One leucine on the surface of this target, a secreted bacterial protein or possibly one domain of it, touches two helices of the starting binder at once. It belongs to a largely helical site where nonpolar side chains mix with lysines and serines. The binder is an 86-residue miniprotein with three helices. All structures and binding outcomes here come from computation, not experiment.

Target: MGLGAATGLRNARRSSRMGLSETLLDANKKSKVVADCCTLVDEEVASKSGLSGLAVKAGYAAVKGIKPGFIQQVVEKLLPEFAKKLDPIWTEATSSGNPSSFFTSNRSRIADALLSITDEKAKSSSSGVVRGTYEKLRGSAKKNVEEAVPRLAQLIQKHTA

Starting binder: DFEKIKRRIKRQIRRILRLSGKNSKFARALAKFLEEFLRFLEEEEKKDEKSKDKKAEEAEDELQKAAGLFLFVIFAGEDEEEEEEE

The predicted pose of the binder on its target:
């Protein structure tokens, strides 16, 4: 039985190529990656217009006021989960030869991958109001995440190049 | 410091409802989300005598979870088509 030779069942995928988690969470890059993510969030909040935009800004200020650096801490906790979810898609993107273009063309898939993380957090919430509010707004959140995908791809490309 | 944080959250809830009007589905959803933050903080305050250190850690974990959801709710602010069809 050649099972010893079969132990290389292409597990090399895990070892021979650095994943997004390893690249983006590298100790030399992580704080800059987190800062860039926080900038993306700040820019999205700043870009909201109209009366709903003022409400977004007020809500963002309330959450930031819970304690110093709270938004950065939230991003720091989400980044490993996001990287894990995006890694297989980024692998396909690099194989295509133009990863930013691949991400943009697949933006619905990217958005669903990111929202799968917040779906889990909403499901685990003990609050029906939190779950109900999230479910009501998920479709609009997906649409807006899709629109951010080109900038997300640029952020990933910046830190993986 | 709970009282300062709670006053801050209450002030922002009032601003959200005042600025966007009570007819805005997004503004009401956002305000309800912040009210849950407030309720959770109040619940932690009431339970501090039995397992204060453990409850403080659980409260921080719940706030982190809720804040992660909140970041995506912020993105949902473009669902104005339904809210402006009055």
């Amino acid at each position: 039985m050649g099972l010893g030779a079969a132990t290389g069942l292409r597990n090399a995928r895990r070892s021979s190529r650095m994943g997004l988690s390893e690249t983006l969470l590298d100790a030399n890059k992580k704080s800059k990656v987190v800062a860039d993510c926080c900038t993306l969030v700040d820019e999205e909040v700043a870009s909201k217009s109209g009366l709903s935009g003022l409400a977004v800004k007020a809500g963002y200020a309330a959450v930031k006021g819970i304690k110093p650096g709270f938004i950065q801490q939230v991003v720091e906790k989400l980044l490993p989960e996001f990287a894990k979810k995006l890694d297989p898609i980024w692998t396909e993107a690099t194989s295509s030869g133009n990863p930013s273009s691949f991400f943009t063309s697949n933006r619905s898939r990217i958005a669903d991958a990111l929202l799968s993380i917040t779906d889990e957090k909403a499901k685990s919430s003990s609050s029906g109001v939190v779950r109900g509010t999230y479910e009501k707004l998920r479709g609009s959140a997906k649409k807006n995440v899709e629109e951010a995908v080109p900038r997300l791809a640029q952020l990933i490309q910046k830190h993986t190049a | 410091d709970f009282e300062k944080i709670k006053r801050r959250i209450k002030r922002q809830i009032r601003r959200i409802l005042r600025l966007s009007g009570k007819n805005s589905k997004f503004a009401r959803a956002l305000a309800k989300f912040l009210e849950e933050f407030l309720r959770f903080l109040e619940e932690e305050e009431k339970k501090d005598e039995k397992s204060k250190d453990k409850k403080a850690e659980e409260a921080e974990d719940e706030l982190q979870k809720a804040a992660g959801l909140f970041l995506f709710v912020i993105f949902a602010g473009e669902d104005e088509e339904e809210e402006e069809e009055e």

That leucine is target L137, contacted by binder F26 and V73. Every substitution below is in the binder, and each design is compared with the working design, the best one up to that point.

## Design 1: L19Q, A29V, E36F

Together, L19Q, A29V and E36F are expected to reduce affinity. The model cannot place this binder reliably, so its new contacts are unknown. Binder L19 had rested against target L54, A29 had grazed T133 and L137, and E36 had hydrogen-bonded to S127. Losing a nonpolar contact or that bond could matter, but the effects cannot be separated.

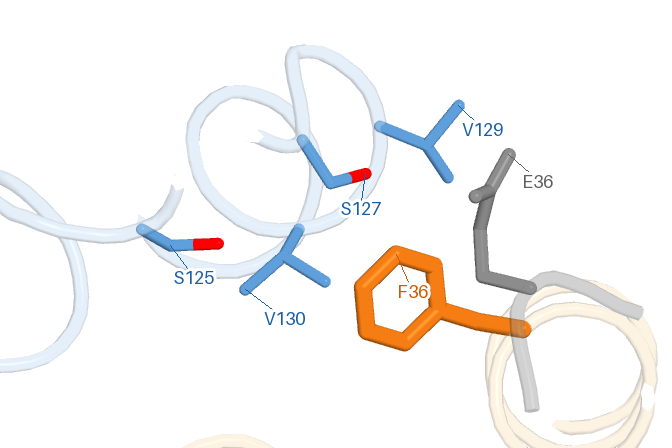
E36F near target S125, S127, V129 and V130, with the old side chain gray, the new one orange and target residues blue. Here and below, any dashes link polar atoms that lie close in one sampled model; the text follows the consensus of the predictions, so the two can differ.

## Design 2: I5V, G68A, V73I

With I5V, G68A and V73I, the binder is more likely to bind, by the model. V5 settles against target I66, and I73 keeps the contact with target L137. In helix 3, where G68 offered almost no contact, alanine meets target L78 and K121. Its methyl group may both fill space and steady the helix, though credit belongs to the set. All three enter the working design.

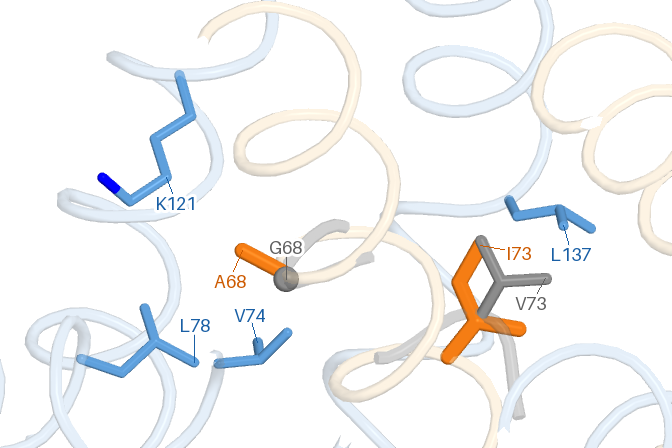
G68A and V73I with target V74, L78, K121 and L137.

## Design 3: I16G, I73H, G77V

Predicted affinity falls sharply with I16G, I73H and G77V. Glycine removes the helix 1 side chain that covered target A55 and A58, and may loosen the helix. H73 still meets target L137 but is more polar, while V77 in the tail gains contacts with target K48 and V56. Stripping I16 is a plausible cause, though unproven.

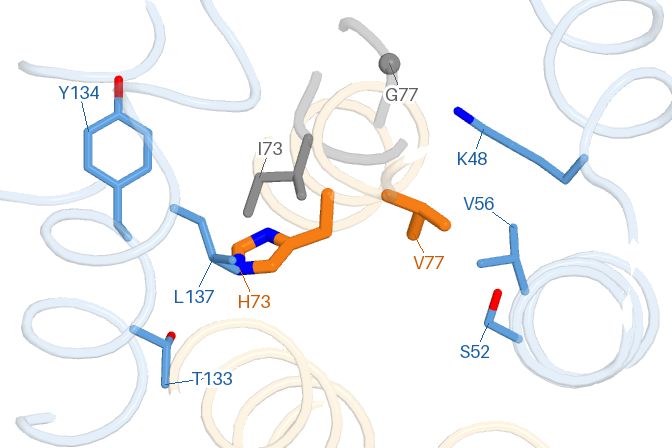
G77V and I73H near target K48, V56 and L137, with the old binder superimposed on the new pose.

## Design 4: L41I, D79N

L41I with D79N leaves expected affinity about the same. Either side chain at helix 2 position 41 touches target I66. In the tail, N79 hydrogen-bonds to target N144 where aspartate had no stable partner, perhaps gaining little because water competes for such bonds. Neither is kept.

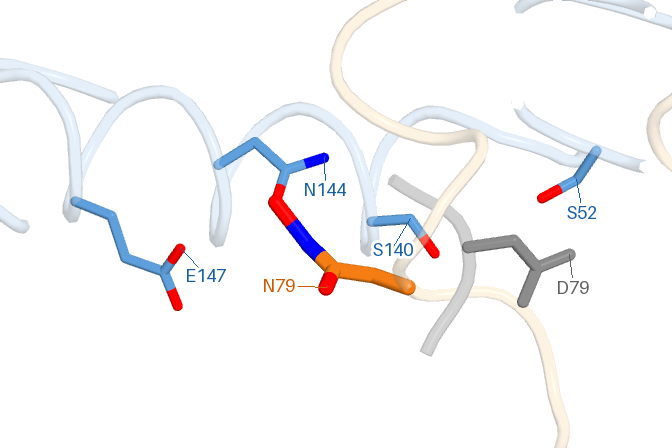
D79N beside target S52, S140, N144 and E147.

## Design 5: Q12F

Q12F alone makes the binder far less likely to bind, by the model. The helix 1 glutamine lies over target A58 and A62, and phenylalanine keeps both while adding A61. The contacts do not explain the loss, though a large, wholly nonpolar ring may suit this spot poorly.

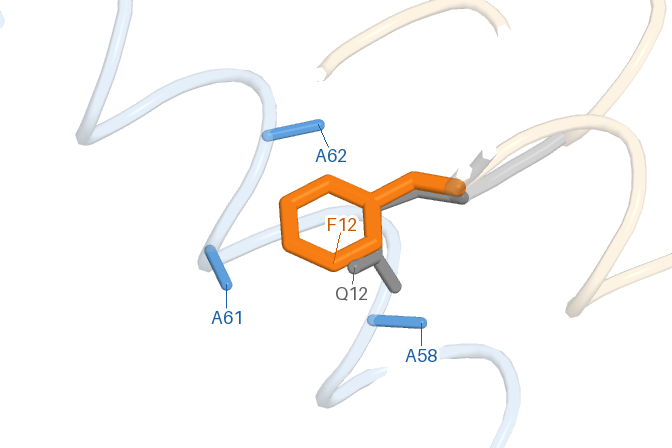
Q12F with target A58, A61 and A62.

## Design 6: D79Y

D79Y brings no appreciable change in predicted affinity. Tyrosine reaches target S140 and A141, giving this tail position contacts that aspartate lacked. Anchoring a flexible tail may cost as much as it returns. D79 stays.

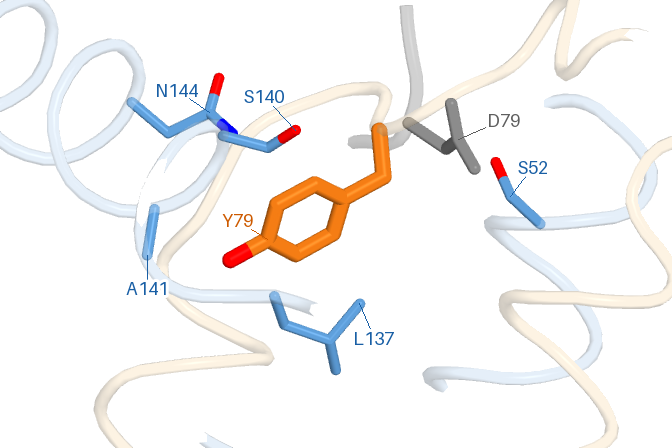
D79Y near target S140, A141 and N144.

## Design 7: L34A, L71I, F75M

The combination of L34A, L71I and F75M is expected to reduce affinity. A34 in helix 2 no longer reaches target A62. In helix 3, binder I71 adds target V41 to its neighbors I71 and V74, and M75 preserves the contact with target E44. Trading away a leucine and an aromatic ring may weaken the packing.

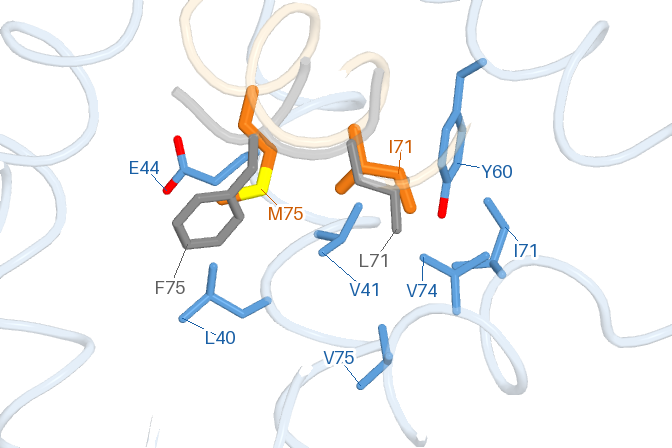
F75M and L71I among target V41, E44, I71 and V74.

## Design 8: A29L

A29L is expected to enhance affinity. Alanine at this helix 2 position touched target L137, and leucine extends to K136 as well. The longer side chain probably covers more of the target leucine along with the lysine's hydrocarbon stem. It joins the working design.

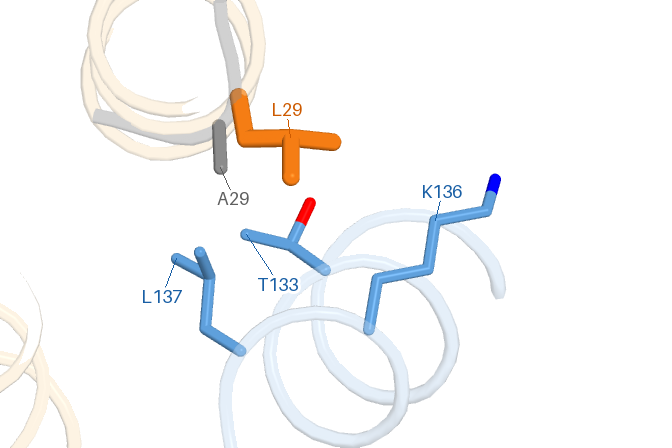
A29L beside target T133, K136 and L137.

## Design 9: Q12F, F26Q

Pairing Q12F with F26Q leaves a design much less likely to bind, by the model, and its placement is too uncertain to show contacts. Binder F26 had spanned target S52, A55, V56 and L137, a mostly nonpolar patch that glutamine should suit less well. But Q12F was already costly alone, so the share due to F26Q is unknown.

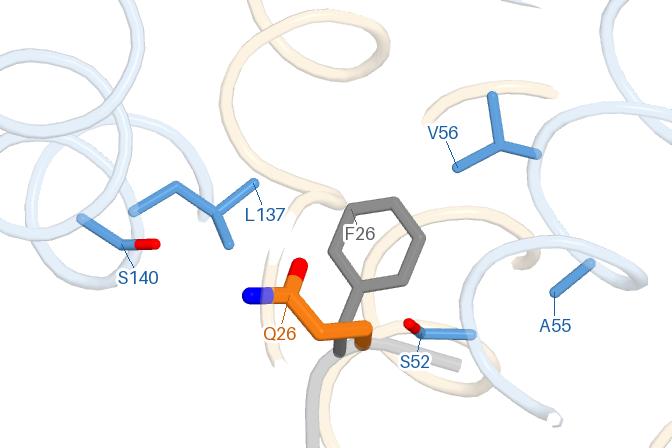
F26Q near target S52, A55, V56 and L137.

## Design 10: Q64I, D79T

Expected affinity drops with Q64I and D79T. In helix 3, I64 lies against target Q73 and K77, where glutamine only brushed K77. T79 loses the hydrogen bond to target S52 that D79 makes in the current working design. Either that loss or a nonpolar side chain amid polar neighbors could be responsible.

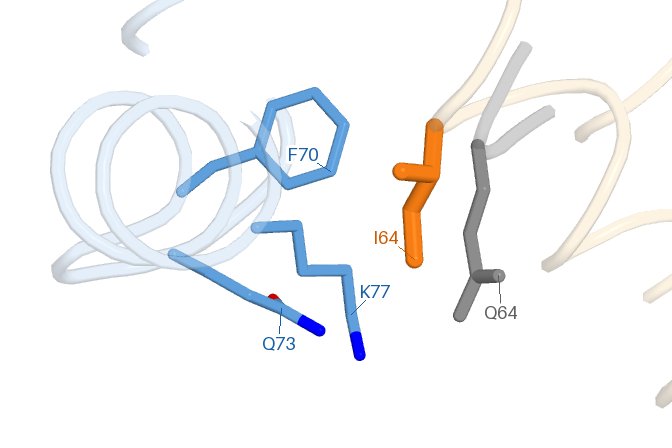
Q64I with target F70, Q73 and K77.

## Design 11: Q12N, L30A, I73V

Q12N, L30A and I73V are together expected to reduce affinity greatly. N12 retains target A58 and A62, and V73 retains L137, but A30 in helix 2 loses hold of target A55. All three side chains shrink, so thinner packing is a reasonable, unconfirmed explanation.

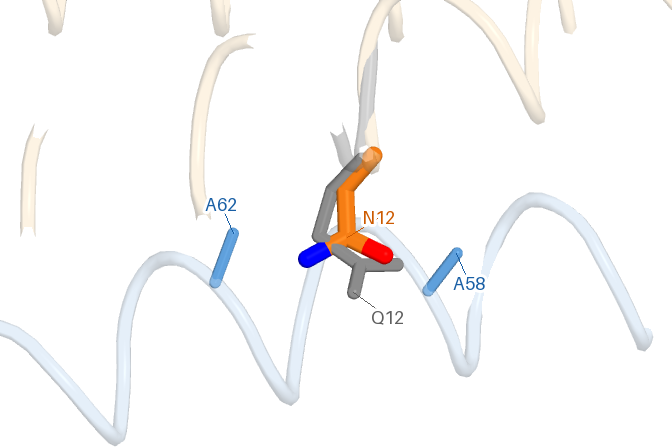
Q12N beside target A58 and A62.

## Design 12: Q64D, L71I

By the model, Q64D and L71I make binding more likely. D64 forms a salt bridge with target K77, which glutamine hardly reached. Binder I71 touches target I71 and V74, just as leucine did. The charge pair is the more obvious explanation, although neither substitution is tested alone. Both are carried forward.

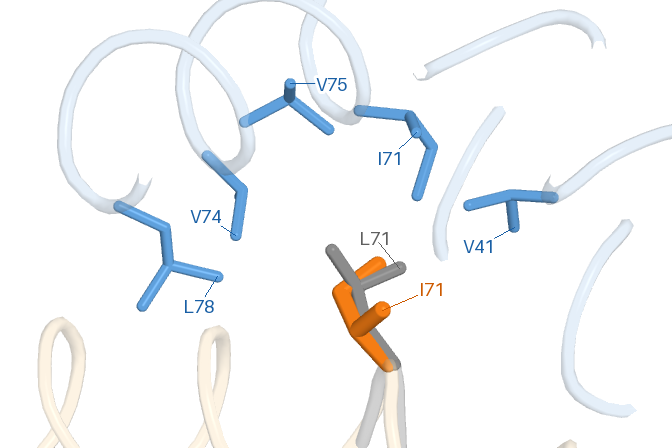
L71I among target V41, I71, V74 and L78.

## Design 13: F33L, E42R, G77E

F33L, E42R and G77E lower the expected affinity. In helix 2, L33 keeps target V130 but loses T133, and position 42 stays clear of the target. E77 gains a salt bridge with target K48, replacing glycine's backbone hydrogen bond to it. Losing the ring's reach or the glycine's flexibility may outweigh that gain.

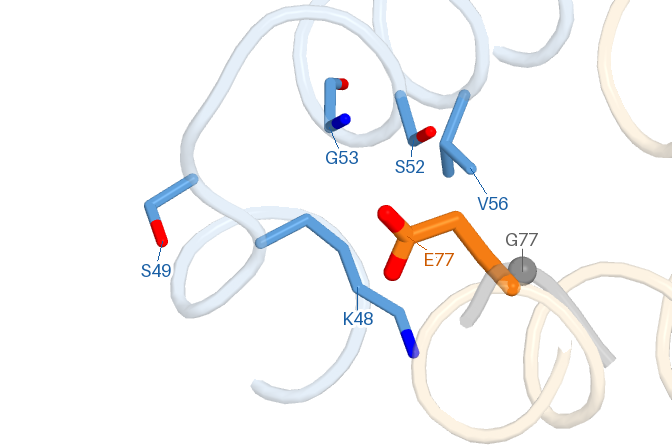
G77E near target K48, S52, G53 and V56.

## Design 14: Q12H

With Q12H, the binder is about as likely to bind as before, by the model. Histidine adds target A61 to A58 and A62, as phenylalanine did, yet without the penalty. Its smaller size or its polarity may be the difference. Q12 remains.

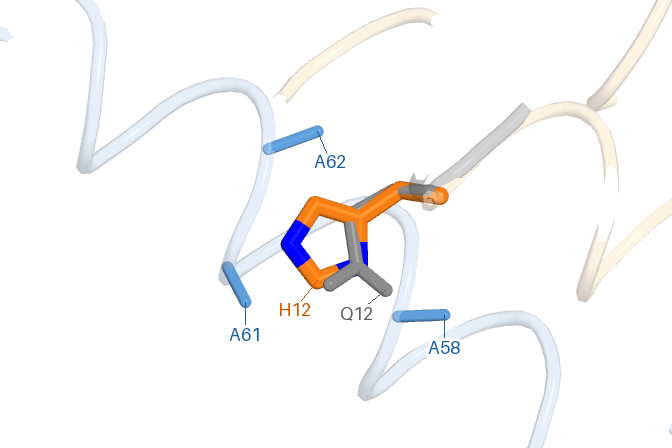
Q12H with target A58, A61 and A62.

## Design 15: A68W

Predicted affinity holds steady with A68W. Tryptophan keeps target L78 and K121 and spreads to K77, E81 and I117. There is evidently room, but much of the added surface is charged and may offer the ring little. Alanine is retained.

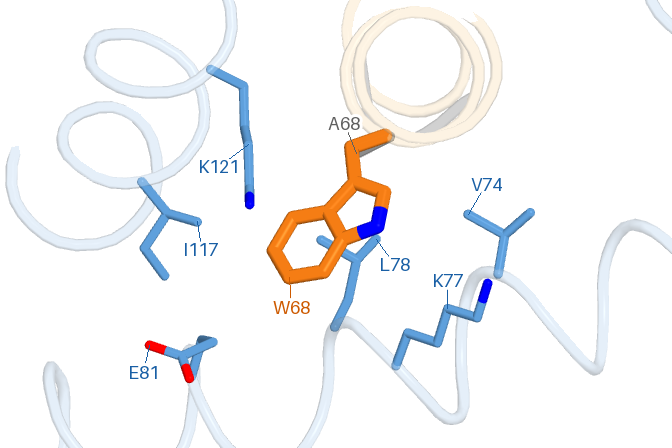
A68W among target K77, L78, E81, I117 and K121.

## Design 16: I9E, L34M, A67V

A large reduction in affinity is expected from I9E, L34M and A67V. In helix 1, E9 loses target A62 and puts a charge beside nonpolar I66. M34 reaches target G59, while V67 meets target F70 and V74, as alanine did. The misplaced charge or crowding by the branched valine could each contribute.

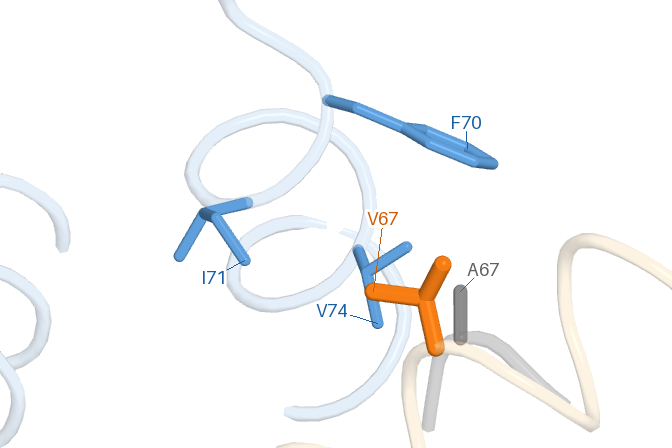
A67V beside target F70, I71 and V74.

## Design 17: I73W

I73W is expected to leave affinity essentially unchanged. Tryptophan keeps target L137 and adds T133, while binder F33 loses its contacts with V130 and T133. The new ring seems to take over a neighbor's ground for no net gain, and I73 stays.

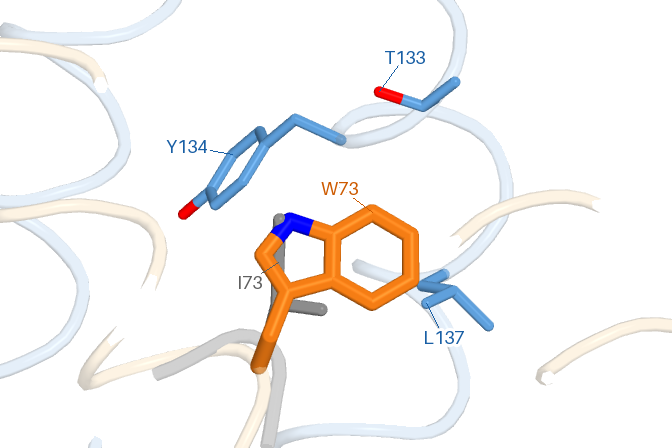
I73W with target T133, Y134 and L137.

## What the target wants

The best design overall is design 12, which carries I5V, A29L, Q64D, G68A, L71I and V73I. Its modelled interface is confident, and it is far more likely to bind than the starting binder, by the model.

Final binder: DFEKVKRRIKRQIRRILRLSGKNSKFARLLAKFLEEFLRFLEEEEKKDEKSKDKKAEEAEDELDKAAALFIFIIFAGEDEEEEEEE

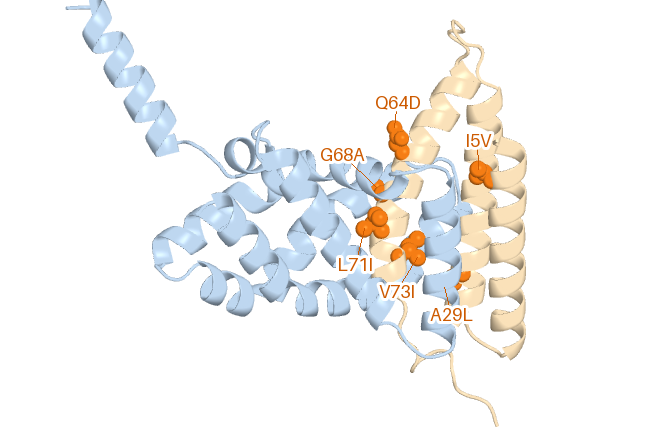
The final complex, with the target pale blue, the binder pale orange and side chains that differ from the start as orange spheres.

The predictions favor a broad nonpolar face. In helix 3, binder L69, F70, F72 and I74 meet target residues including Y134, Y60, F82 and V45, though these binder positions were never varied. Binder F26, L29 and I73 surround target L137, and leucine at 29 is the one gain traced to a single substitution. Binder I9, I16 and L30 cover target A55, A58 and A62, and F33 covers V130 and T133. Designs that shrank these side chains or made them polar fared worse, always alongside other changes.

Around that face, the model favors aspartate at binder position 64 opposite target K77, glutamine or histidine at 12, and glycine at 77, with alanine sufficient at 68. The clearest thing to avoid is phenylalanine at 12. Larger rings at 68, 73 and 79 add contacts without improving predicted affinity.